# A nanobody against a DUF6894 family protein

The target is a DUF6894 family protein from *Methylobacterium iners*.

Target sequence: MPRYFIDTSDGKFEARDEEGLDLPSIEAARREVVTVLRQMGSHSLDGDVRSQITCSVRDEAGTVLFEAVLVLSQFWMVRPPSIPRRV

Starting nanobody, numbered sequentially rather than by an antibody scheme: QVQLQESGGGLVQAGGSLRLSCKASGITLSDFSNTWYRQAPGKERELVALITPGGHIITVDSVKGRFTISRDNVQNTVYLEMNNLKPEDTAVYYCNAFNFFLGLDYWGQGTQVTVSS

Computed backbone of the complex, before any changes:
Amino acid sequence: MPRYFIDTSDGKFEARDEEGLDLPSIEAARREVVTVLRQMGSHSLDGDVRSQITCSVRDEAGTVLFEAVLVLSQFWMVRPPSIPRRV
Amino acid sequence: QVQLQESGGGLVQAGGSLRLSCKASGITLSDFSNTWYRQAPGKERELVALITPGGHIITVDSVKGRFTISRDNVQNTVYLEMNNLKPEDTAVYYCNAFNFFLGLDYWGQGTQVTVSS
């Protein structure tokens, strides 16, 4: 079973996968990437104008085989609301 | 009735160890992404470690080598093993179970970890 390494970053943290995971295919690795992006996108994207989460799949040789990027871009067309935590 | 119950927090000296547990009832944790988040006073909540249904583990680089997430499917429990604790690890730690396709997002109440110097 091939071993894949999935690295994750969002501009605030880095998570280099040094252990890897044995998966039956690159498609299985792609599904894991999408699961990670769903989790992080649901909880970790916040009030920045543009937020980005990147996941990359490497093989044992270190070759990047697949990369996915989740981006949130936000634009106010009016004056933005006050930020409550600045009290 | 779905519940996530965190335990294992407390006061510990710098360099010490703690093991956090998140026991679930009403769901099977392995059908979810299971994540430990933490939030220190005045800071944003941040991801610490995540395990997918497929068993992929993410540990943020700032705690890598010190913290380990694991899941026991028989006990329906997710763990966070924390070693070599530092004062900057002081926070409330939250367990999360998330399934995007079912639209299910469950949170525990949090457990306090306090690391004294």

Every structure and outcome here is computed, so each verdict reflects a predicted interface rather than a laboratory measurement.

## Along the target's helix

The short version for Asp105Glu, in the binder's CDR3: likely worse binding than the starting design, our template. Asp105 hydrogen-bonds to the target's His43, whereas the glutamate variant cannot be placed on the target with confidence. The charge is the same, so the bond may depend on aspartate's shorter reach.

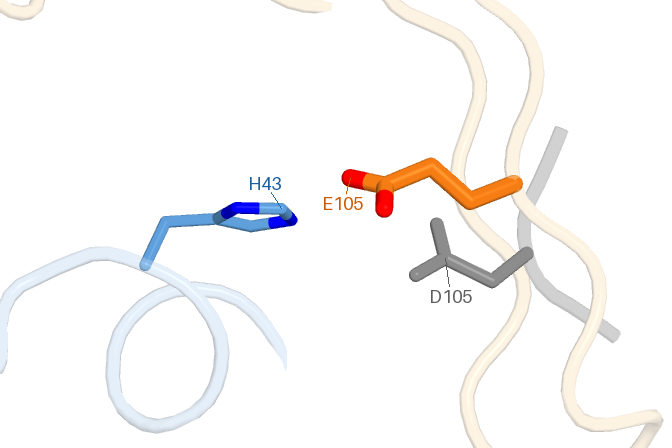
Asp105Glu beside the target's His43, with the old side chain in gray, the new one in orange and target residues in blue. These views use one predicted model apiece and draw its polar contacts as dashes; a bond that most other predictions lack is treated as absent in the text.

With Gly54Lys in CDR2, predicted affinity seems about the same as the template's. The glycine only grazes the target's Leu21 and Glu32. Lysine rests against Glu32 without forming a salt bridge, while the binder's His56 gains a hydrogen bond to the target's Asp17 and contact with Leu21. These additions bring no clear benefit, and the template keeps its glycine.

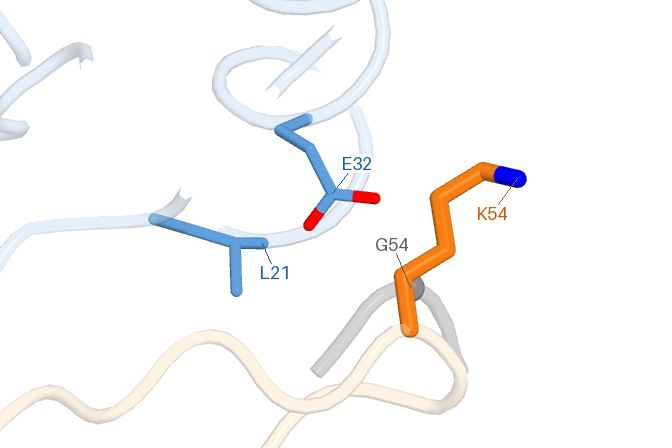
Gly54Lys with the target's Leu21 and Glu32.

Modeled binding after Ser33Ile, in CDR1, is far worse than the template's. Serine sits at the fringe of the target's helix, brushing Thr35 and Gln39, and isoleucine leaves no reliable pose. A residue that makes little contact can still matter, perhaps because there is no room for anything larger.

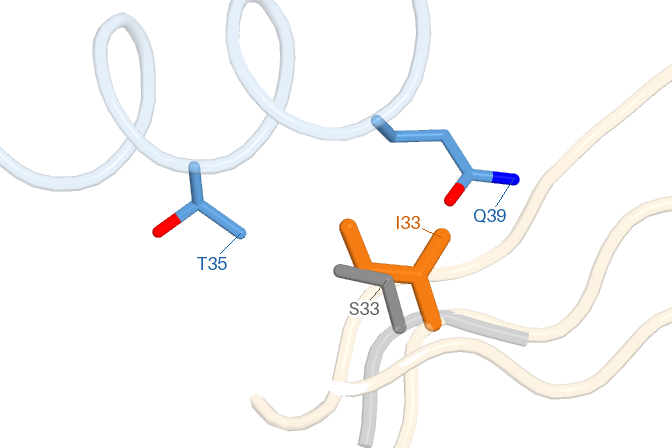
Ser33Ile with the target's Thr35 and Gln39.

The predicted verdict on Thr52Lys, in CDR2: greatly worsened binding. Threonine hydrogen-bonds to the target's Glu32 and lies against its Thr35. Lysine might seem a natural partner for that glutamate, but the variant has no dependable placement, leaving no contacts to explain the loss. A nearby opposite charge does not guarantee a useful pairing.

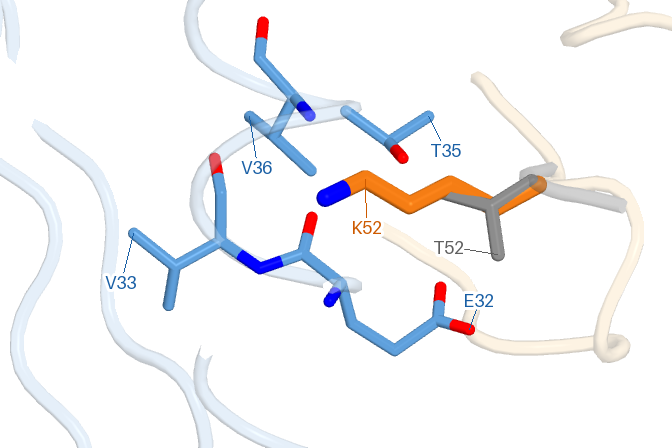
Thr52Lys laid onto the earlier design's pose, with the target's Glu32, Val33, Thr35 and Val36.

## CDR3 and CDR1 over the helix

In the Phe98Leu variant, changed in CDR3, the computed interaction with the target is preserved. Phenylalanine covers the target's Gln39, Ser42 and His43, and leucine covers the same patch. This suggests that hydrophobic bulk matters more here than an aromatic ring. With nothing gained, Phe98 stays.

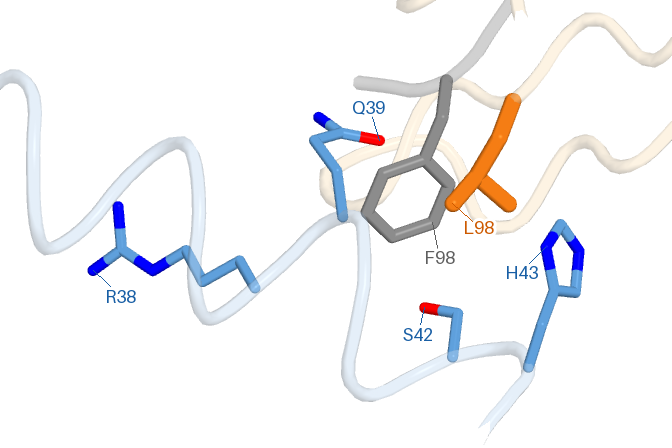
Phe98Leu with the target's Arg38, Gln39, Ser42 and His43.

When Asp105Tyr is modeled, the complex is destabilized. The template's hydrogen bond from this CDR3 position to the target's His43 gives way to an uncertain pose. Tyrosine can form hydrogen bonds too, but like glutamate it reaches farther than aspartate, which again points to a preference for a short side chain.

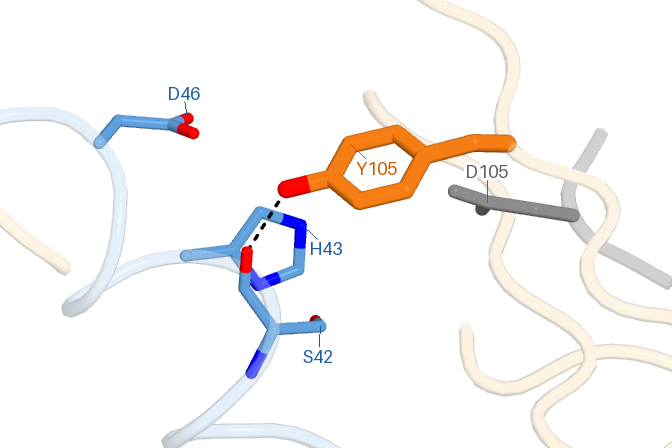
Asp105Tyr with the target's Ser42, His43 and Asp46.

For Ser33Arg in CDR1, the short version is likely much worse binding. Serine's light touch on the target's Thr35 and Gln39 is replaced by no trustworthy arrangement at all. Isoleucine and arginine differ greatly in chemistry but both are bigger than serine, so crowding is the simplest inference.

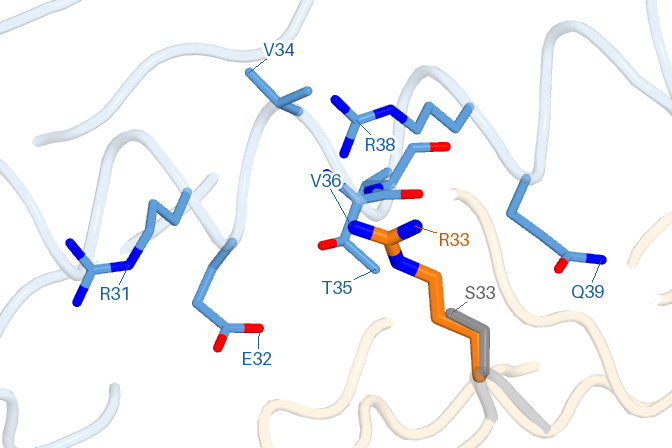
Ser33Arg laid onto the earlier design's pose, with target residues including Glu32, Thr35, Arg38 and Gln39.

## CDR2 between strand and helix

The Ile58Arg variant's predicted affinity appears far lower than the template's. This CDR2 isoleucine nestles against Thr8 on a target strand and Val36 on the helix. With arginine, the nanobody finds no convincing pose. A long, charged side chain is probably a poor match for this largely nonpolar spot, where it would give up water with little in return.

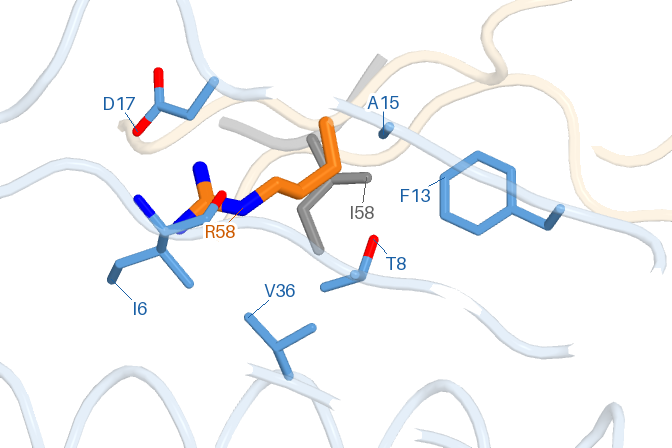
Ile58Arg with target residues including Thr8, Phe13, Ala15 and Val36.

After Thr52Arg, also in CDR2, expected binding is on par with the template's. Arginine turns threonine's hydrogen bond with the target's Glu32 into a salt bridge, keeps contact with its Thr35 and adds a hydrogen bond to its Gln39. The binder's His56 also meets the target's Leu21.

Length and positive charge alone therefore cannot explain the lysine result. Arginine's broad guanidinium group may bridge partners that lysine cannot, though even that earns no advantage, and Thr52 remains.

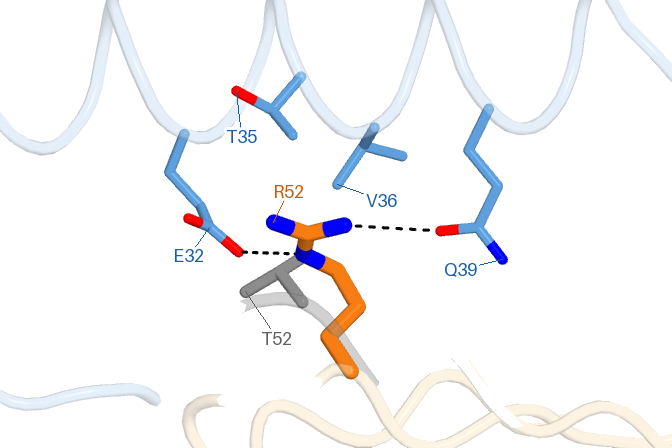
Thr52Arg with the target's Glu32, Thr35, Val36 and Gln39.

## The central polar patch and its surroundings

The computed verdict on Asn96Tyr, in CDR3: binding worsens sharply. Asparagine hydrogen-bonds to the target's Gln39, as do the binder's Thr35 and Tyr37. The tyrosine variant has no well-defined position on the target, plausibly because a large, rigid ring cannot fit into this polar cluster.

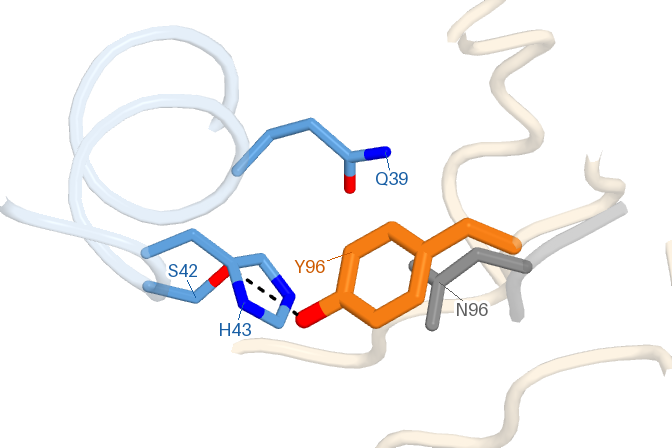
Asn96Tyr with the target's Gln39, Ser42 and His43.

In the Asn96Gln variant, the predicted interaction holds at about the template's level. Glutamine retains the amide and its hydrogen bond to the target's Gln39, and reaches His43 as well. Meanwhile the binder's Tyr37 loses its hydrogen bond and packing with His43, and Trp107 also loses touch with that histidine. The gain and losses seem to cancel, so the template keeps Asn96.

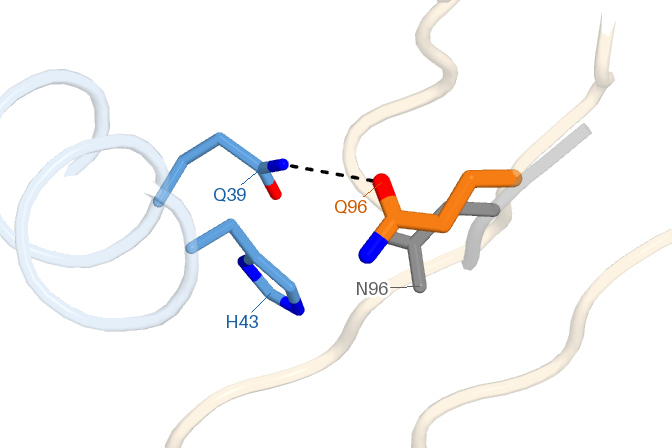
Asn96Gln with the target's Gln39 and His43.

Modeling Thr59Tyr, in CDR2, leaves the complex about as stable as before. Threonine skims the target's Ala15, and the much larger tyrosine still only skims Phe13 and Ala15. The binder's His56 gains contact with the target's Asp17, while its Asp61 loses both packing and a backbone hydrogen bond with the target's Glu14. This position appears too peripheral to put a ring to use, and the replacement is not kept.

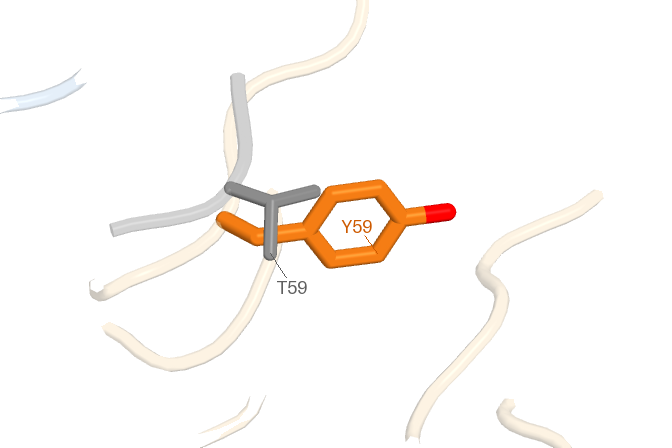
Phe-sized tyrosine in place of threonine, Thr59Tyr, with no target residue close enough to be drawn.

In short, Phe98Pro in CDR3 likely means worse binding. Phenylalanine's coverage of the target's Gln39, Ser42 and His43 gives way to a pose too uncertain to interpret. Proline lacks the reach of phenylalanine or leucine and also constrains the backbone, and either could be responsible.

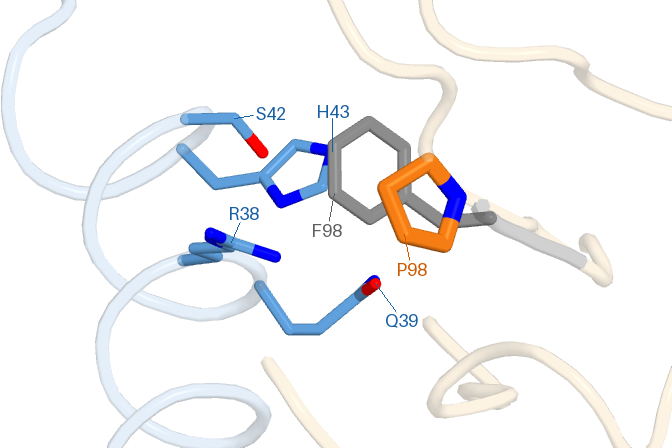
Phe98Pro with the target's Arg38, Gln39, Ser42 and His43.

With Thr35Tyr in the binder's CDR1, modeled affinity seems lower than the template's. Threonine hydrogen-bonds to the target's Gln39. Tyrosine bonds to that residue's backbone and presses against Gln39 and His43, while the binder's Leu50 picks up the target's Met40.

Elsewhere, the binder's Glu44 loses its salt bridge to the target's Lys12, and its Asp105 loses the hydrogen bond to His43. The ring may be making room for itself at the expense of other pairings, so more local contact need not mean a better interface.

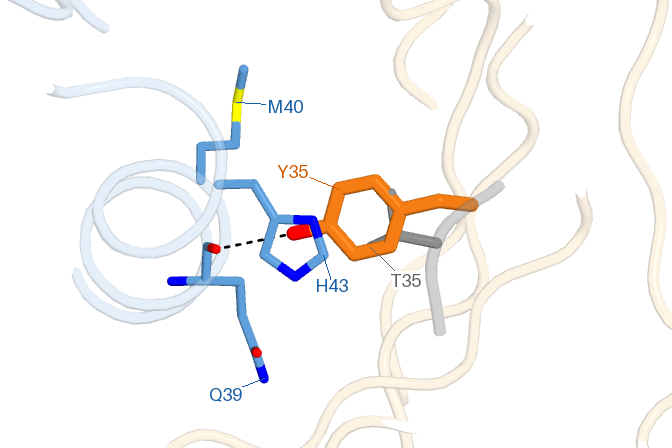
The binder's Thr35Tyr with the target's Gln39, Met40 and His43.

## The target's loop and the helix face

Predicted binding after Ile57Arg, in CDR2, is far better than the template's. Isoleucine has no consistent contact with the target, whereas arginine forms a salt bridge with Glu19, in an acidic stretch of the target's loop. The binder's His56 also settles against the target's Asp17.

Hydrogen bonds are lost between the binder's Tyr37 and the target's His43, and between its Asp61 and the backbone of the target's Arg16. The new charge pair probably outweighs them, and it uses a side chain that had no steady partner to give up. This variant becomes the template.

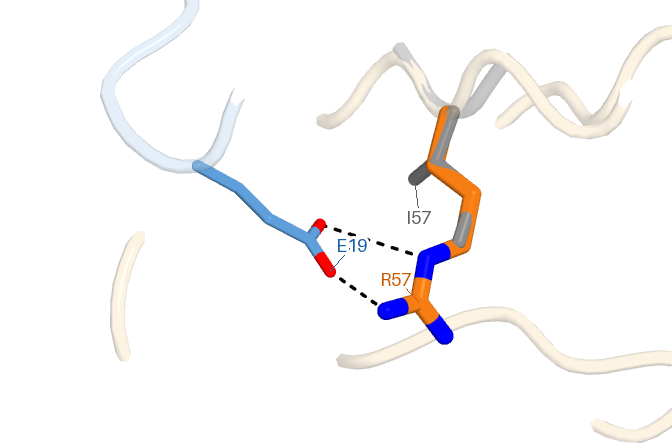
Ile57Arg with the target's Glu19.

The modeled verdict on Phe98Asn, in CDR3 of this new template: worsened binding. Phenylalanine here spans the target's Arg38, Gln39, Ser42 and His43, but asparagine only grazes Arg38 and Gln39, and the nanobody shifts.

The binder's Leu47 and Val60 leave the target's Phe13, and its Asp61 loses the backbone bond to Glu14. New contacts form from the binder's Gly54 backbone, Ile58 and Phe101 to the target's Glu32, Phe13 and Val34, respectively, but do not compensate. A small polar side chain apparently cannot steady the helix face as phenylalanine or leucine can.

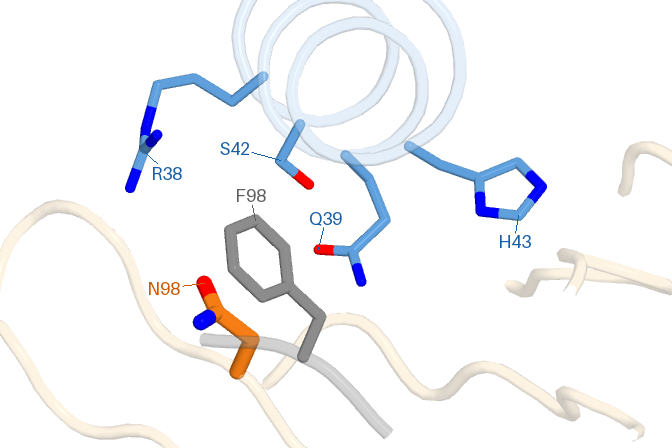
Phe98Asn with the target's Arg38, Gln39, Ser42 and His43.

In the Ile58Leu variant, changed in CDR2, the predicted interaction is strengthened. Isoleucine touches the target's Thr8 and Val36. Leucine keeps Thr8 and trades Val36 for Phe13 and Ala15 in the loop. The two side chains are equal in size and both nonpolar, so moving the branch farther from the backbone probably gives a better fit. Leu58 joins Arg57 in the template.

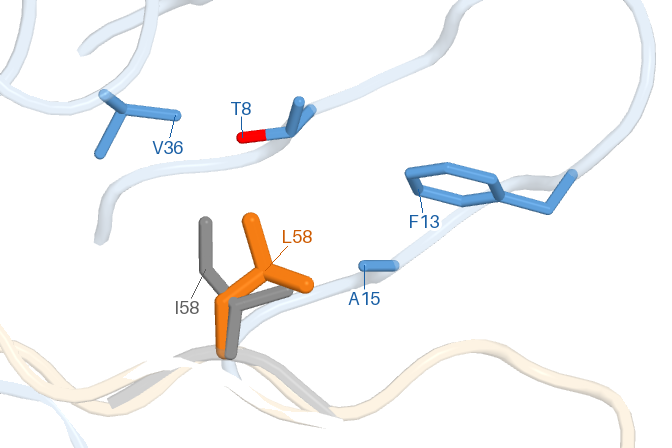
Ile58Leu with the target's Thr8, Phe13, Ala15 and Val36.

When Phe98Asn is modeled on the template carrying both Arg57 and Leu58, the complex is greatly destabilized. Phenylalanine's broad contact with the target's Arg38, Gln39, Ser42 and His43 shrinks to a faint touch on Gln39.

The binder's Gly54 again gains a backbone hydrogen bond to the target's Glu32. However, Asp61 loses its backbone bond to the target's Glu14, Lys64 its salt bridge to Glu18, and Asp105 its hydrogen bond to His43. Hydrophobic bulk at position 98 seems to support even distant parts of the interface, and Phe98 stays.

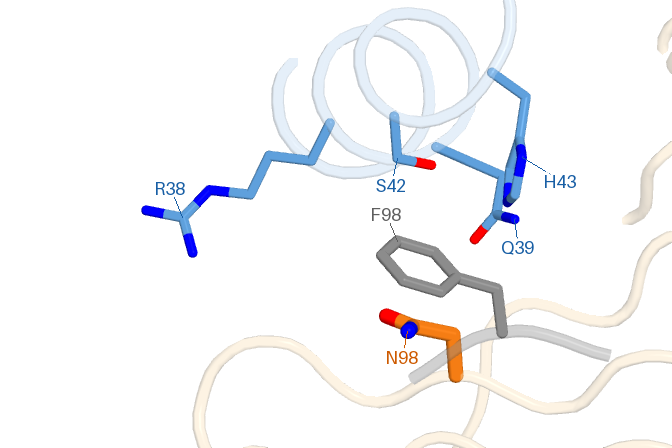
Phe98Asn beside the target's Arg38, Gln39, Ser42 and His43.

## What this target wants from a binder

The best design overall carries Ile57Arg and Ile58Leu. It is predicted to bind far better than the starting nanobody, with a confidently modeled interface.

Final sequence: QVQLQESGGGLVQAGGSLRLSCKASGITLSDFSNTWYRQAPGKERELVALITPGGHRLTVDSVKGRFTISRDNVQNTVYLEMNNLKPEDTAVYYCNAFNFFLGLDYWGQGTQVTVSS

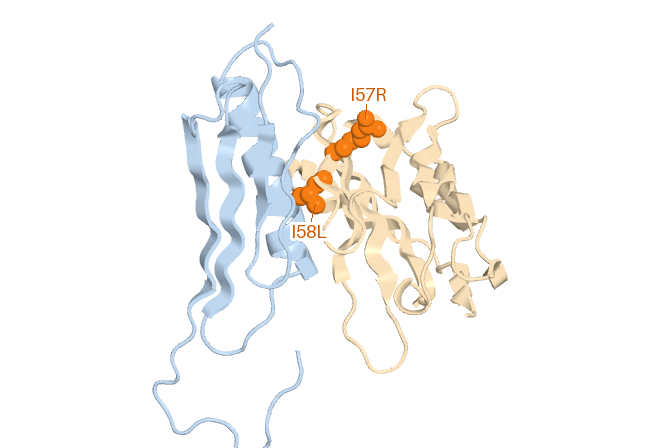
The whole final complex, with the target in pale blue, the binder in pale orange and the side chains that differ from the start as orange spheres.

Along the target's loop, the predictions favor a positive charge beside a well-shaped hydrophobic residue in CDR2. The binder's Arg57 pairs with the target's Glu19, and Leu58 fits against Thr8, Phe13 and Ala15. The binder's Val60, Asp61 and Lys64 extend this surface across the target's Phe13, Glu14 and Glu18.

On the helix, they favor compact polar partners and a hydrophobic cover. The binder's Thr35 and Asn96, together with Tyr37, hydrogen-bond to the target's Gln39. Its Asp105 bonds to the target's His43, and its Thr52 to Glu32. Binder position 98 needs a sizeable nonpolar side chain, with leucine matching phenylalanine in the starting design. Glutamine at 96 and arginine at 52 are tolerated there too, without gain.

The predictions argue against larger residues at binder positions 33 and 105, tyrosine at 35 or 96, lysine at 52, arginine at 58, and proline or asparagine at 98. Extra contacts around the helix often bring no net benefit. The computed gains come on the loop side, from giving an idle side chain a charged partner and refining the shape of its hydrophobic neighbor.